# Tuning a minibinder against an SMI1/KNR4 family protein

Target, an SMI1/KNR4 family protein from Rhizobiaceae (possibly one domain of it): MGRKGHGDRSRQLRVEWRWQREECLIVGDTENFALESGLSCPVENTSQQALGFFLIHLSGRRFGVRNSEATLLGCSVEAVEQRLAMRGSHVSERLASLSAEELAELYFLSFYGDTDHWTRSQNDFLESNVIWCPDGDAAFDDGSHVLQFDQGAHVRLVAFRNDVGKASDLTERTILADDYYSILKTWVSEFRMDRDIALENARR

Starting minibinder, 82 residues: MDFAASYREFQRRYIDLINSNLSRSEKYRKYRELRRDFRRTLIDMIIFYRENEGEFSEEEYEEFLDLFDEMLESFRRFDFRF

This is the structural model for those sequences.
Amino acid sequence: MGRKGHGDRSRQLRVEWRWQREECLIVGDTENFALESGLSCPVENTSQQALGFFLIHLSGRRFGVRNSEATLLGCSVEAVEQRLAMRGSHVSERLASLSAEELAELYFLSFYGDTDHWTRSQNDFLESNVIWCPDGDAAFDDGSHVLQFDQGAHVRLVAFRNDVGKASDLTERTILADDYYSILKTWVSEFRMDRDIALENARR
Amino acid sequence: MDFAASYREFQRRYIDLINSNLSRSEKYRKYRELRRDFRRTLIDMIIFYRENEGEFSEEEYEEFLDLFDEMLESFRRFDFRF
Repeated sequence: MGRKGHGDRSRQLRVEWRWQREECLIVGDTENFALESGLSCPVENTSQQALGFFLIHLSGRRFGVRNSEATLLGCSVEAVEQRLAMRGSHVSERLASLSAEELAELYFLSFYGDTDHWTRSQNDFLESNVIWCPDGDAAFDDGSHVLQFDQGAHVRLVAFRNDVGKASDLTERTILADDYYSILKTWVSEFRMDRDIALENARR
Repeated sequence: MDFAASYREFQRRYIDLINSNLSRSEKYRKYRELRRDFRRTLIDMIIFYRENEGEFSEEEYEEFLDLFDEMLESFRRFDFRF
């Protein structure tokens, strides 16, 4: 069976290739800060839901599980929108004064101990809205922890993984707040567009 | 799989956690487990529907999505208030 050739052969390959590439969305710079998502299955007639993965990139490291059924991306959108809406309020002067190593250690003492010893630190973490993950989202079942501190014109991110009760891949980055929040906002907008396109394609 | 029964179980677990005498750290860990199990069930619902799409009547599909949306709203309201 011979192929029927005509002048649109390269155009047809580009359309198919672009469709596959549009299932993976990256916003930002993975060597600095970026959000990555992969949409595997849109869910019709739901609040922006789709199966997929959601990754936080910080200094070239990935935080999250890269699995096509790791999370409901509508929940990821809601989490990012909440962080956007609360811009400037992800603040704890006491926690922000700590090194990345001290923060990771304090987090483990605060949430993995069985005593009331650490209640003040628990309150600082929970009431300051600095915890981005873990929040019960399976997207971060690789043990990923990401903390965000608003610090005026900058945002400080501290990330690490839980490796049997010890922090691994400890990563810290300070980003211009306008750049950080622009990345969040752009990811939400692009995800919604990608989901709408994926829904239209699934209906065919 | 009885997703409505799972939903009732998650609601019961949340109430039991609120009323428990556990330390705050233990409550937080169990709260995270509850949210993880709840979200896993929501994911399983979508996988189940996708794998059985041809077996759903229009009414069954609508009932399933109504339950899914109700569970999502409940999941959003399960916060840590201990």

The binder's second helix runs across the site. Its early turns meet the target's Phe111 and Leu126, its middle faces acidic Asp137 and Asp141, and its later turns reach Val43, Leu51, Leu72 and Glu69. The third helix lies against target Gln49 and Glu78. All structures and outcomes here are computational predictions, untested by experiment.

## Round 1: R36H, L65I, R76K

Binder Arg36 and Arg76 form salt bridges with target Asp141 and Glu78, respectively, while Leu65 grazes target Glu44. The prediction for this set is that binding is up, and it becomes the current lead.

His36 hydrogen-bonds to target Asp141 and rests on Gly136, Ile65 packs against target Asn45, and Lys76 keeps the salt bridge. Closer packing with both acids still partnered may explain the gain, though no single mutation can be credited.

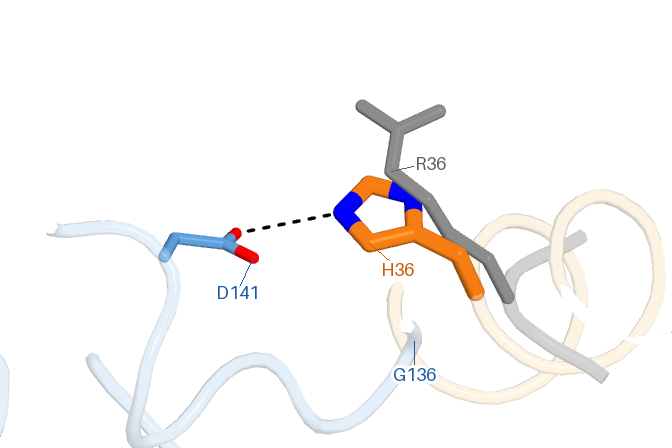
R36H beside target Gly136 and Asp141, with the old side chain gray, the new one orange and target residues blue. Here and below, any dashes link polar atoms that lie close in one sampled model; the description keeps to bonds found in a majority of the models.

## Round 2: S25L, R40K

Binder Ser25 only brushes target Thr115, Asp116 and Gln122, and Arg40 pairs with target Asp141. With these mutations, predicted binding improves, and both are carried forward.

Leu25 packs on target Thr115 and Trp118, and binder Arg24 and Tyr28 also settle against that tryptophan, Arg24 giving up its hydrogen bond to target Asn123. Lys40 lies against target Ala138. Burying the large aromatic ring is a likely source of the gain.

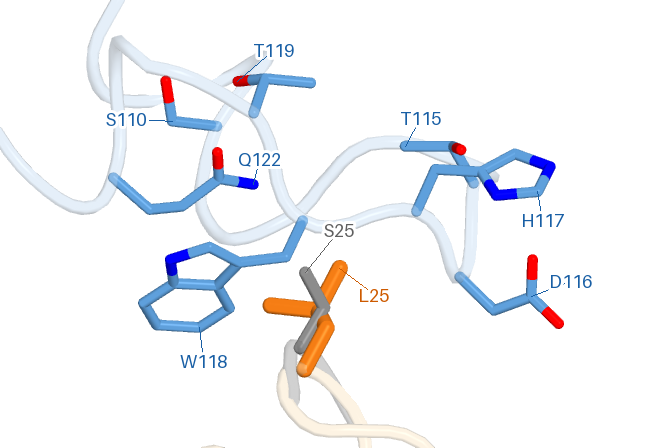
S25L among target residues including Thr115, Asp116 and Trp118.

## Round 3: G54A, L72V

Binder Gly54 has no lasting target contact, and binder Leu72 rests on target Gln49. The modelled interface after these mutations is plausibly as stable as before, so the current lead stays.

Ala54 remains off the target, while Val72 meets target Gln48 instead. Some second-helix packing is lost, apparently at little cost.

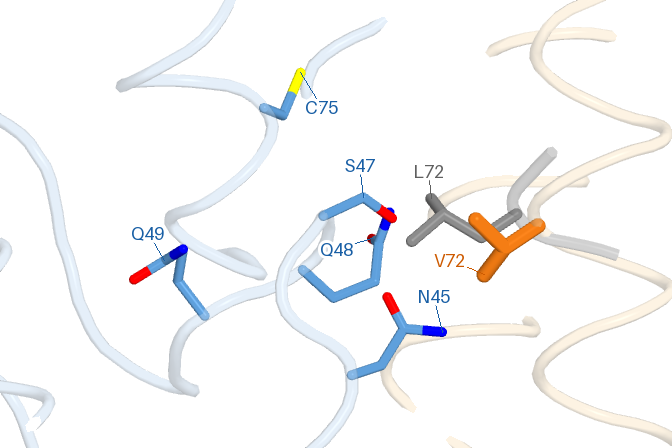
L72V near target Gln48 and Gln49.

## Round 4: Y49H, R50F

Binder Tyr49 makes no steady contact here, whereas Arg50 packs on target Cys41 and forms a salt bridge with Glu69. The pair renders the binder less potent at binding the target in the prediction, and is dropped.

His49 makes no steady contact either. Phe50 still touches target Cys41 but has no charge to offer Glu69. The binder shifts, and its residues 24, 25 and 28 leave target Trp118, so losses at both ends of the helix probably contribute.

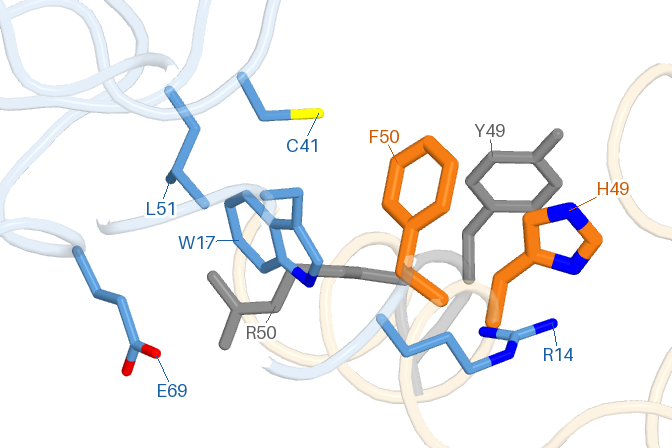
R50F and Y49H, with target Cys41, Leu51 and Glu69.

## Round 5: R24E, R50Y, E53D, I65V

Binder Arg24 lies on target Trp118, and Arg50 on target Cys41 and Glu69. Glu53 has no steady partner, and Ile65 skims target residues 43 to 45. The computed call is that binding is sharply down, and the set is discarded.

The binder moves. Tyr50 reaches target Arg14, Cys41 and the Pro42 backbone, and Asp53 meets target Arg11, but Glu24 only grazes target Gln122 and Val65 loses touch. The new contacts seem a poor exchange for the lost Glu69 salt bridge and Trp118 packing.

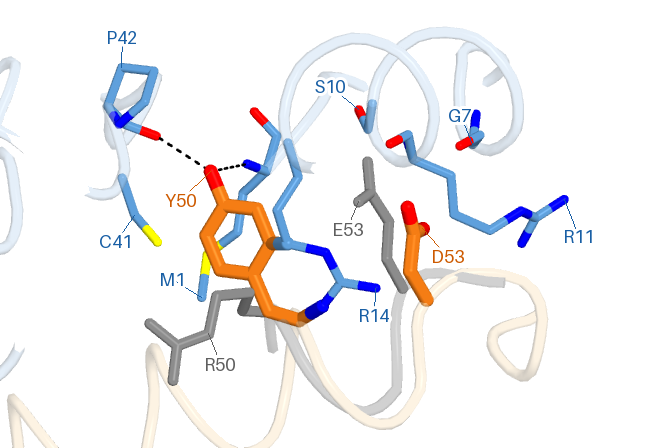
R50Y and E53D, with target Arg11, Arg14, Cys41 and Pro42.

## Round 6: R39K, E53V, F56M, D69N

Binder Arg39 pairs with target Asp137, and Asp69 hydrogen-bonds to target Asn45. Glu53 and Phe56 lack steady contacts. With these mutations, modelled binding improves, and this design becomes the current lead.

Lys39 keeps the salt bridge, hydrogen-bonds to target Thr71 and packs on Cys75. Asn69 bonds to the target Asn45 backbone, while Val53 and Met56 stay off the target. Binder Tyr49 now reaches target Val43, and Tyr61 bonds to target Asn45. Removing negative charge may also suit this acidic site, but the contributions cannot be separated.

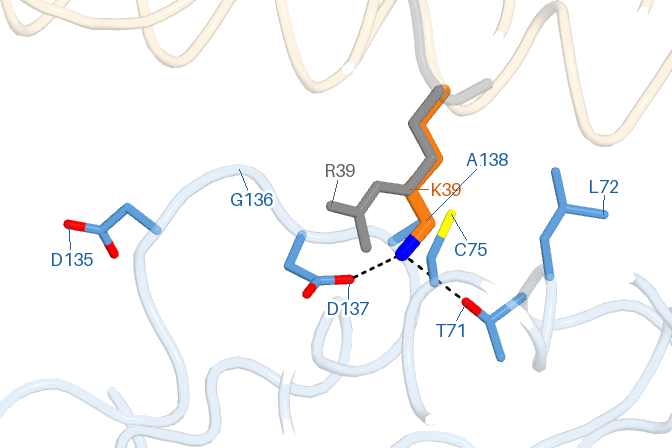
R39K beside target Thr71, Cys75 and Asp137.

## Round 7: R32K, K39G, I46L, Y49L

Binder Arg32 contacts target Pro134 and the Asp135 backbone, and Lys39 engages target Thr71, Cys75 and Asp137. Ile46 packs on target Val43 and Leu72, and Tyr49 on target Cys41 and Val43. The predicted interface is plausibly as stable as before, and the current lead is unchanged.

Lys32 keeps the backbone bond and Leu46 adds target Leu51, but Gly39 loses its contacts and Leu49 hardly reaches target Val43. Either the added packing compensates, or Lys39 matters less than its contacts suggest.

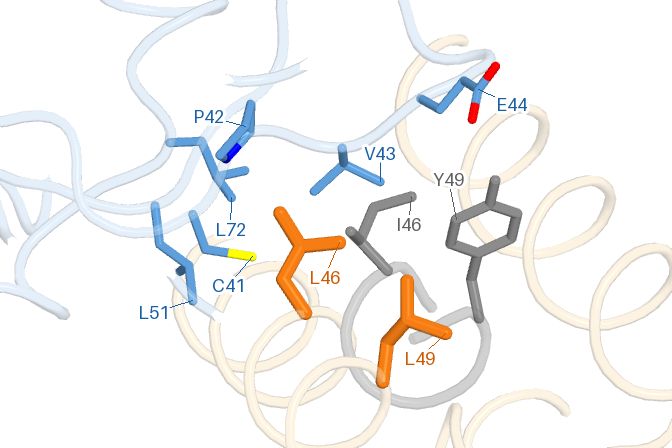
I46L and Y49L, with target Cys41, Val43, Leu51 and Leu72.

## Round 8: Y28W, Y49N, Y61T

Binder Tyr28 sits against target Phe111, Trp118 and Leu126, Tyr49 covers target Cys41 and Val43, and Tyr61 bonds to target Asn45. These mutations render the binder neither more nor less potent in the prediction, and are not kept.

Trp28 fills the same hydrophobic patch. Asn49 and Thr61 both lose contact, suggesting that the tyrosines they replace contribute little.

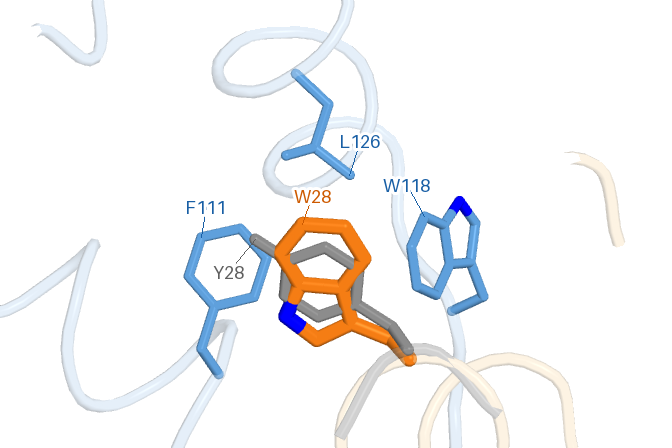
Y28W against target Phe111, Trp118 and Leu126.

## Round 9: R50I, Y61F

Binder Arg50 contacts target Cys41 and Glu69, and Tyr61 bonds to target Asn45. The call here is that predicted binding is down, so the current lead stands.

Ile50 retains only target Cys41, Phe61 skims target Glu44 and Asn45, and the packing on target Trp118 disappears. Since round 8 tolerates losing the Tyr61 bond, removing Arg50 is the likelier cause.

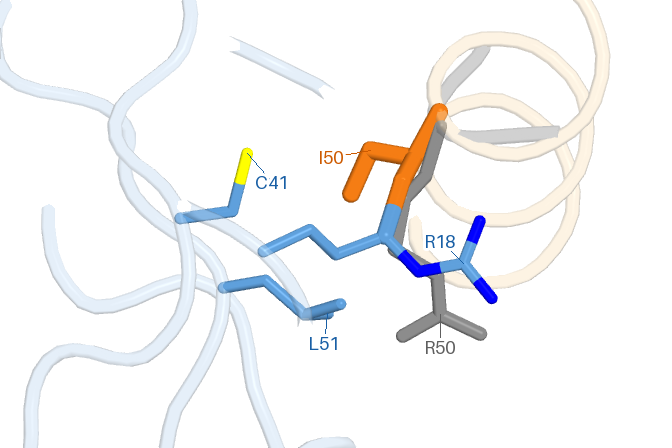
R50I near target Arg18, Cys41 and Leu51, with the old binder overlaid on the new pose.

## Round 10: R32A, K40Q, F68L, L72R

Binder Arg32 contacts target Pro134 and Asp135, and Lys40 now pairs with target Asp141. Phe68 packs on target Thr46, Gln49 and Leu72, and binder Leu72 on target Gln49. With this set, computed binding weakens, and it is rejected.

Arg72 gains a salt bridge to target Glu78 and a bond to the Gly74 backbone. However, Ala32 loses its hydrogen bond, Gln40 its salt bridge and Leu68 most of its packing, and target Trp118 is released. Together these losses presumably outweigh the gains.

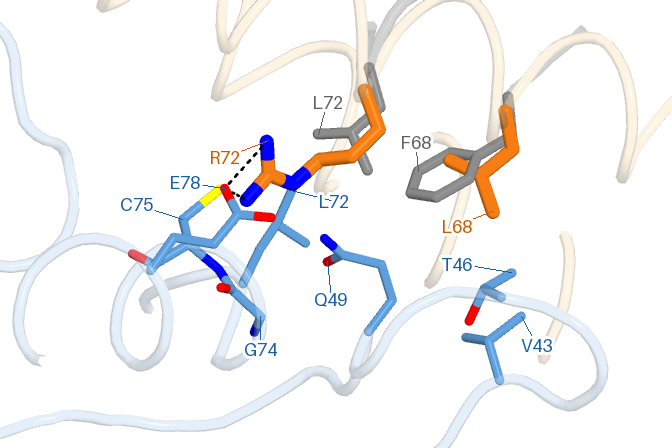
L72R and F68L, with target Thr46, Gln49, Gly74 and Glu78.

## Round 11: I46F, F68Y

Binder Ile46 rests on target Val43 and Leu72, and Phe68 on target Thr46, Gln49 and Leu72. The modelled interface after this pair is plausibly less stable, and neither mutation is kept.

Phe46 spreads further, adding target Cys41, Gln49, Ala50 and Leu51, while Tyr68 keeps only target Thr46. The bulkier residue 46 may crowd out residue 68, or the new hydroxyl may fit poorly.

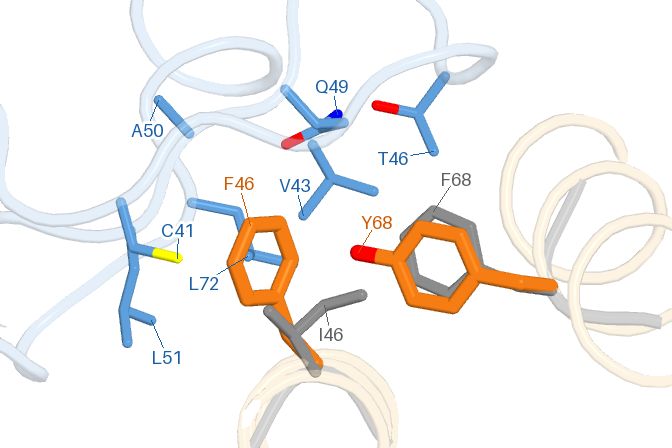
I46F and F68Y around target Val43, Thr46, Gln49 and Leu72, with the old binder overlaid on the new pose.

## Round 12: R12Q, N19Q, R32K, I46L

Binder Arg12 and Asn19, on the first helix, have no steady target contact. Arg32 meets target Pro134 and Asp135, and Ile46 meets target Val43 and Leu72. The set leaves predicted potency neither higher nor lower, and the current lead remains.

Both glutamines stay off the target, and Lys32 packs on target Asp135 without the backbone bond. Leu46 again adds target Leu51, while binder Phe68 loses target Leu72, possibly an even trade.

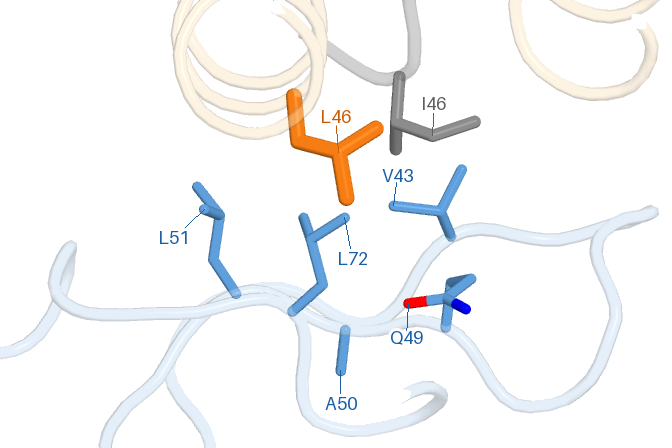
I46L among target Val43, Leu51 and Leu72.

## Round 13: Y28F, Y61D

Binder Tyr28 packs on target Phe111, Trp118 and Leu126, and Tyr61 bonds to target Asn45. The computed call is that binding is flat, so nothing is carried forward.

Phe28 keeps the same partners, implying that the ring matters more than the hydroxyl. Asp61 makes no steady contact, again at little apparent cost.

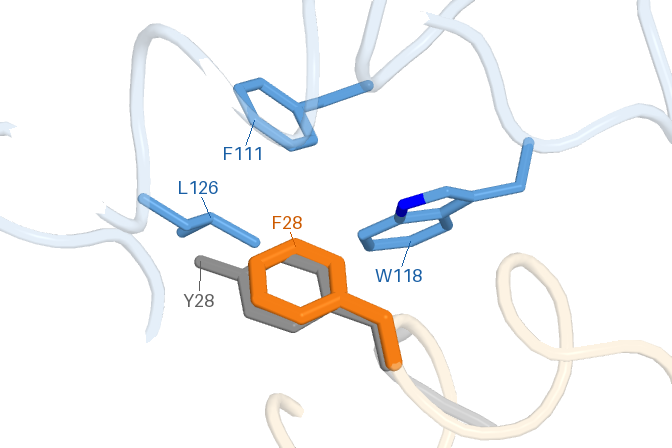
Y28F against target Phe111, Trp118 and Leu126.

## Round 14: R35Y, I43L, R50Q, N69S

Binder Arg35 grazes target Gly136, and Ile43 packs on target Thr71 and Leu72. Arg50 contacts target Cys41 and Glu69, and Asn69 bonds to the target Asn45 backbone. With these mutations, predicted binding weakens greatly, and the set is dropped.

Tyr35 remains marginal and Leu43 adds target Ala70, but Gln50 and Ser69 only brush their former partners. Losing the Glu69 salt bridge again coincides with leaving target Trp118, although local contacts do not explain that distant change.

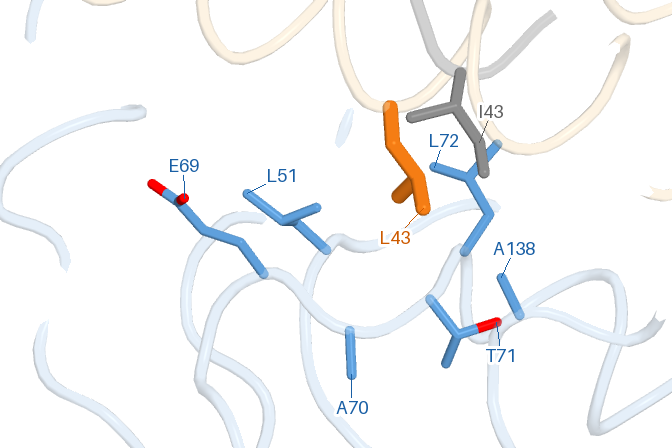
I43L beside target Ala70, Thr71 and Leu72.

## Round 15: I46V, Y61T, F80L

Binder Ile46 packs on target Val43 and Leu72, Tyr61 bonds to target Asn45, and Phe80 touches target Trp118. The modelled interface is plausibly as stable as before, and the current lead is retained.

Val46 keeps both partners and adds target Leu51. Thr61 and Leu80 lose contact, so both positions appear peripheral.

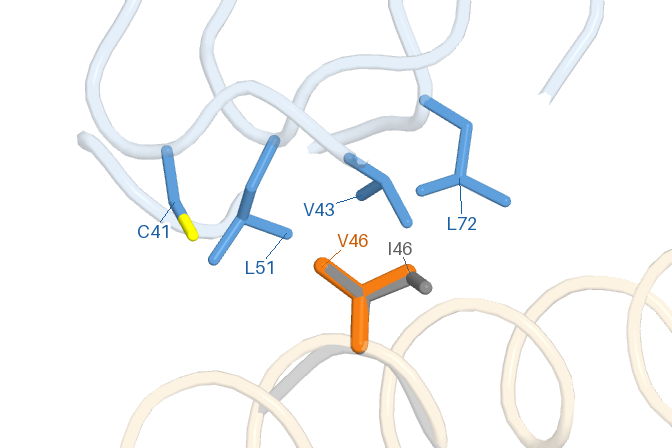
I46V among target Val43, Leu51 and Leu72.

## The final design

The best design comes from round 6 and carries S25L, R36H, R39K, R40K, E53V, F56M, L65I, D69N and R76K. It is predicted to bind far better than the start, with a confidently modelled interface.

Final sequence: MDFAASYREFQRRYIDLINSNLSRLEKYRKYRELRHDFKKTLIDMIIFYRENVGEMSEEEYEEFIDLFNEMLESFKRFDFRF

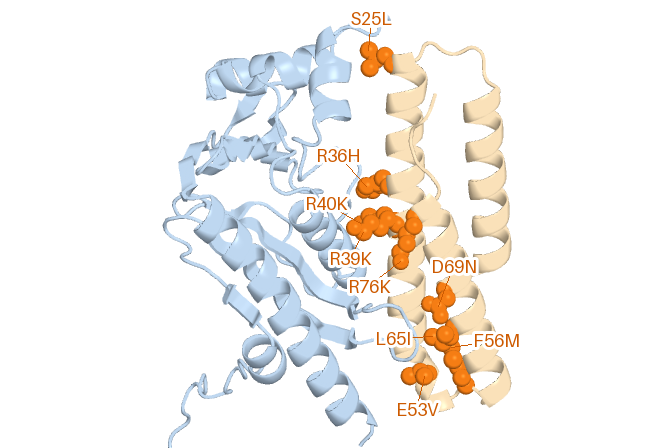
The whole final complex, with the target pale blue, the binder pale orange and side chains that differ from the start as orange spheres.

## What this target wants

The predictions favor a second helix held at both ends. At one end, binder Arg24, Leu25 and an aromatic residue 28 (Tyr, Phe or Trp) cover target Trp118, with the ring also meeting Phe111 and Leu126. At the other, binder Arg50 pairs with target Glu69. Every design replacing Arg50 fares worse, though each carries other mutations too.

Between these ends, the models favor basic or hydrogen-bonding side chains at binder positions 32, 36 and 40, facing target Asp135 and Asp141, although Lys39 can be lost without a net penalty in one set. Aliphatic residues at 43 and 46 suit the patch around target Leu72, with Ile, Leu or Val all tolerated at 46. On the third helix, the best design keeps Phe68 against target Thr46, Gln49 and Leu72, and Lys76 opposite target Glu78. Binder positions 49, 61 and 80 appear forgiving.

The predictions argue against uncharged residues at 50, combinations that replace Phe68 or put an aromatic ring at 46, and changes that uncover target Trp118, even when they add contacts elsewhere.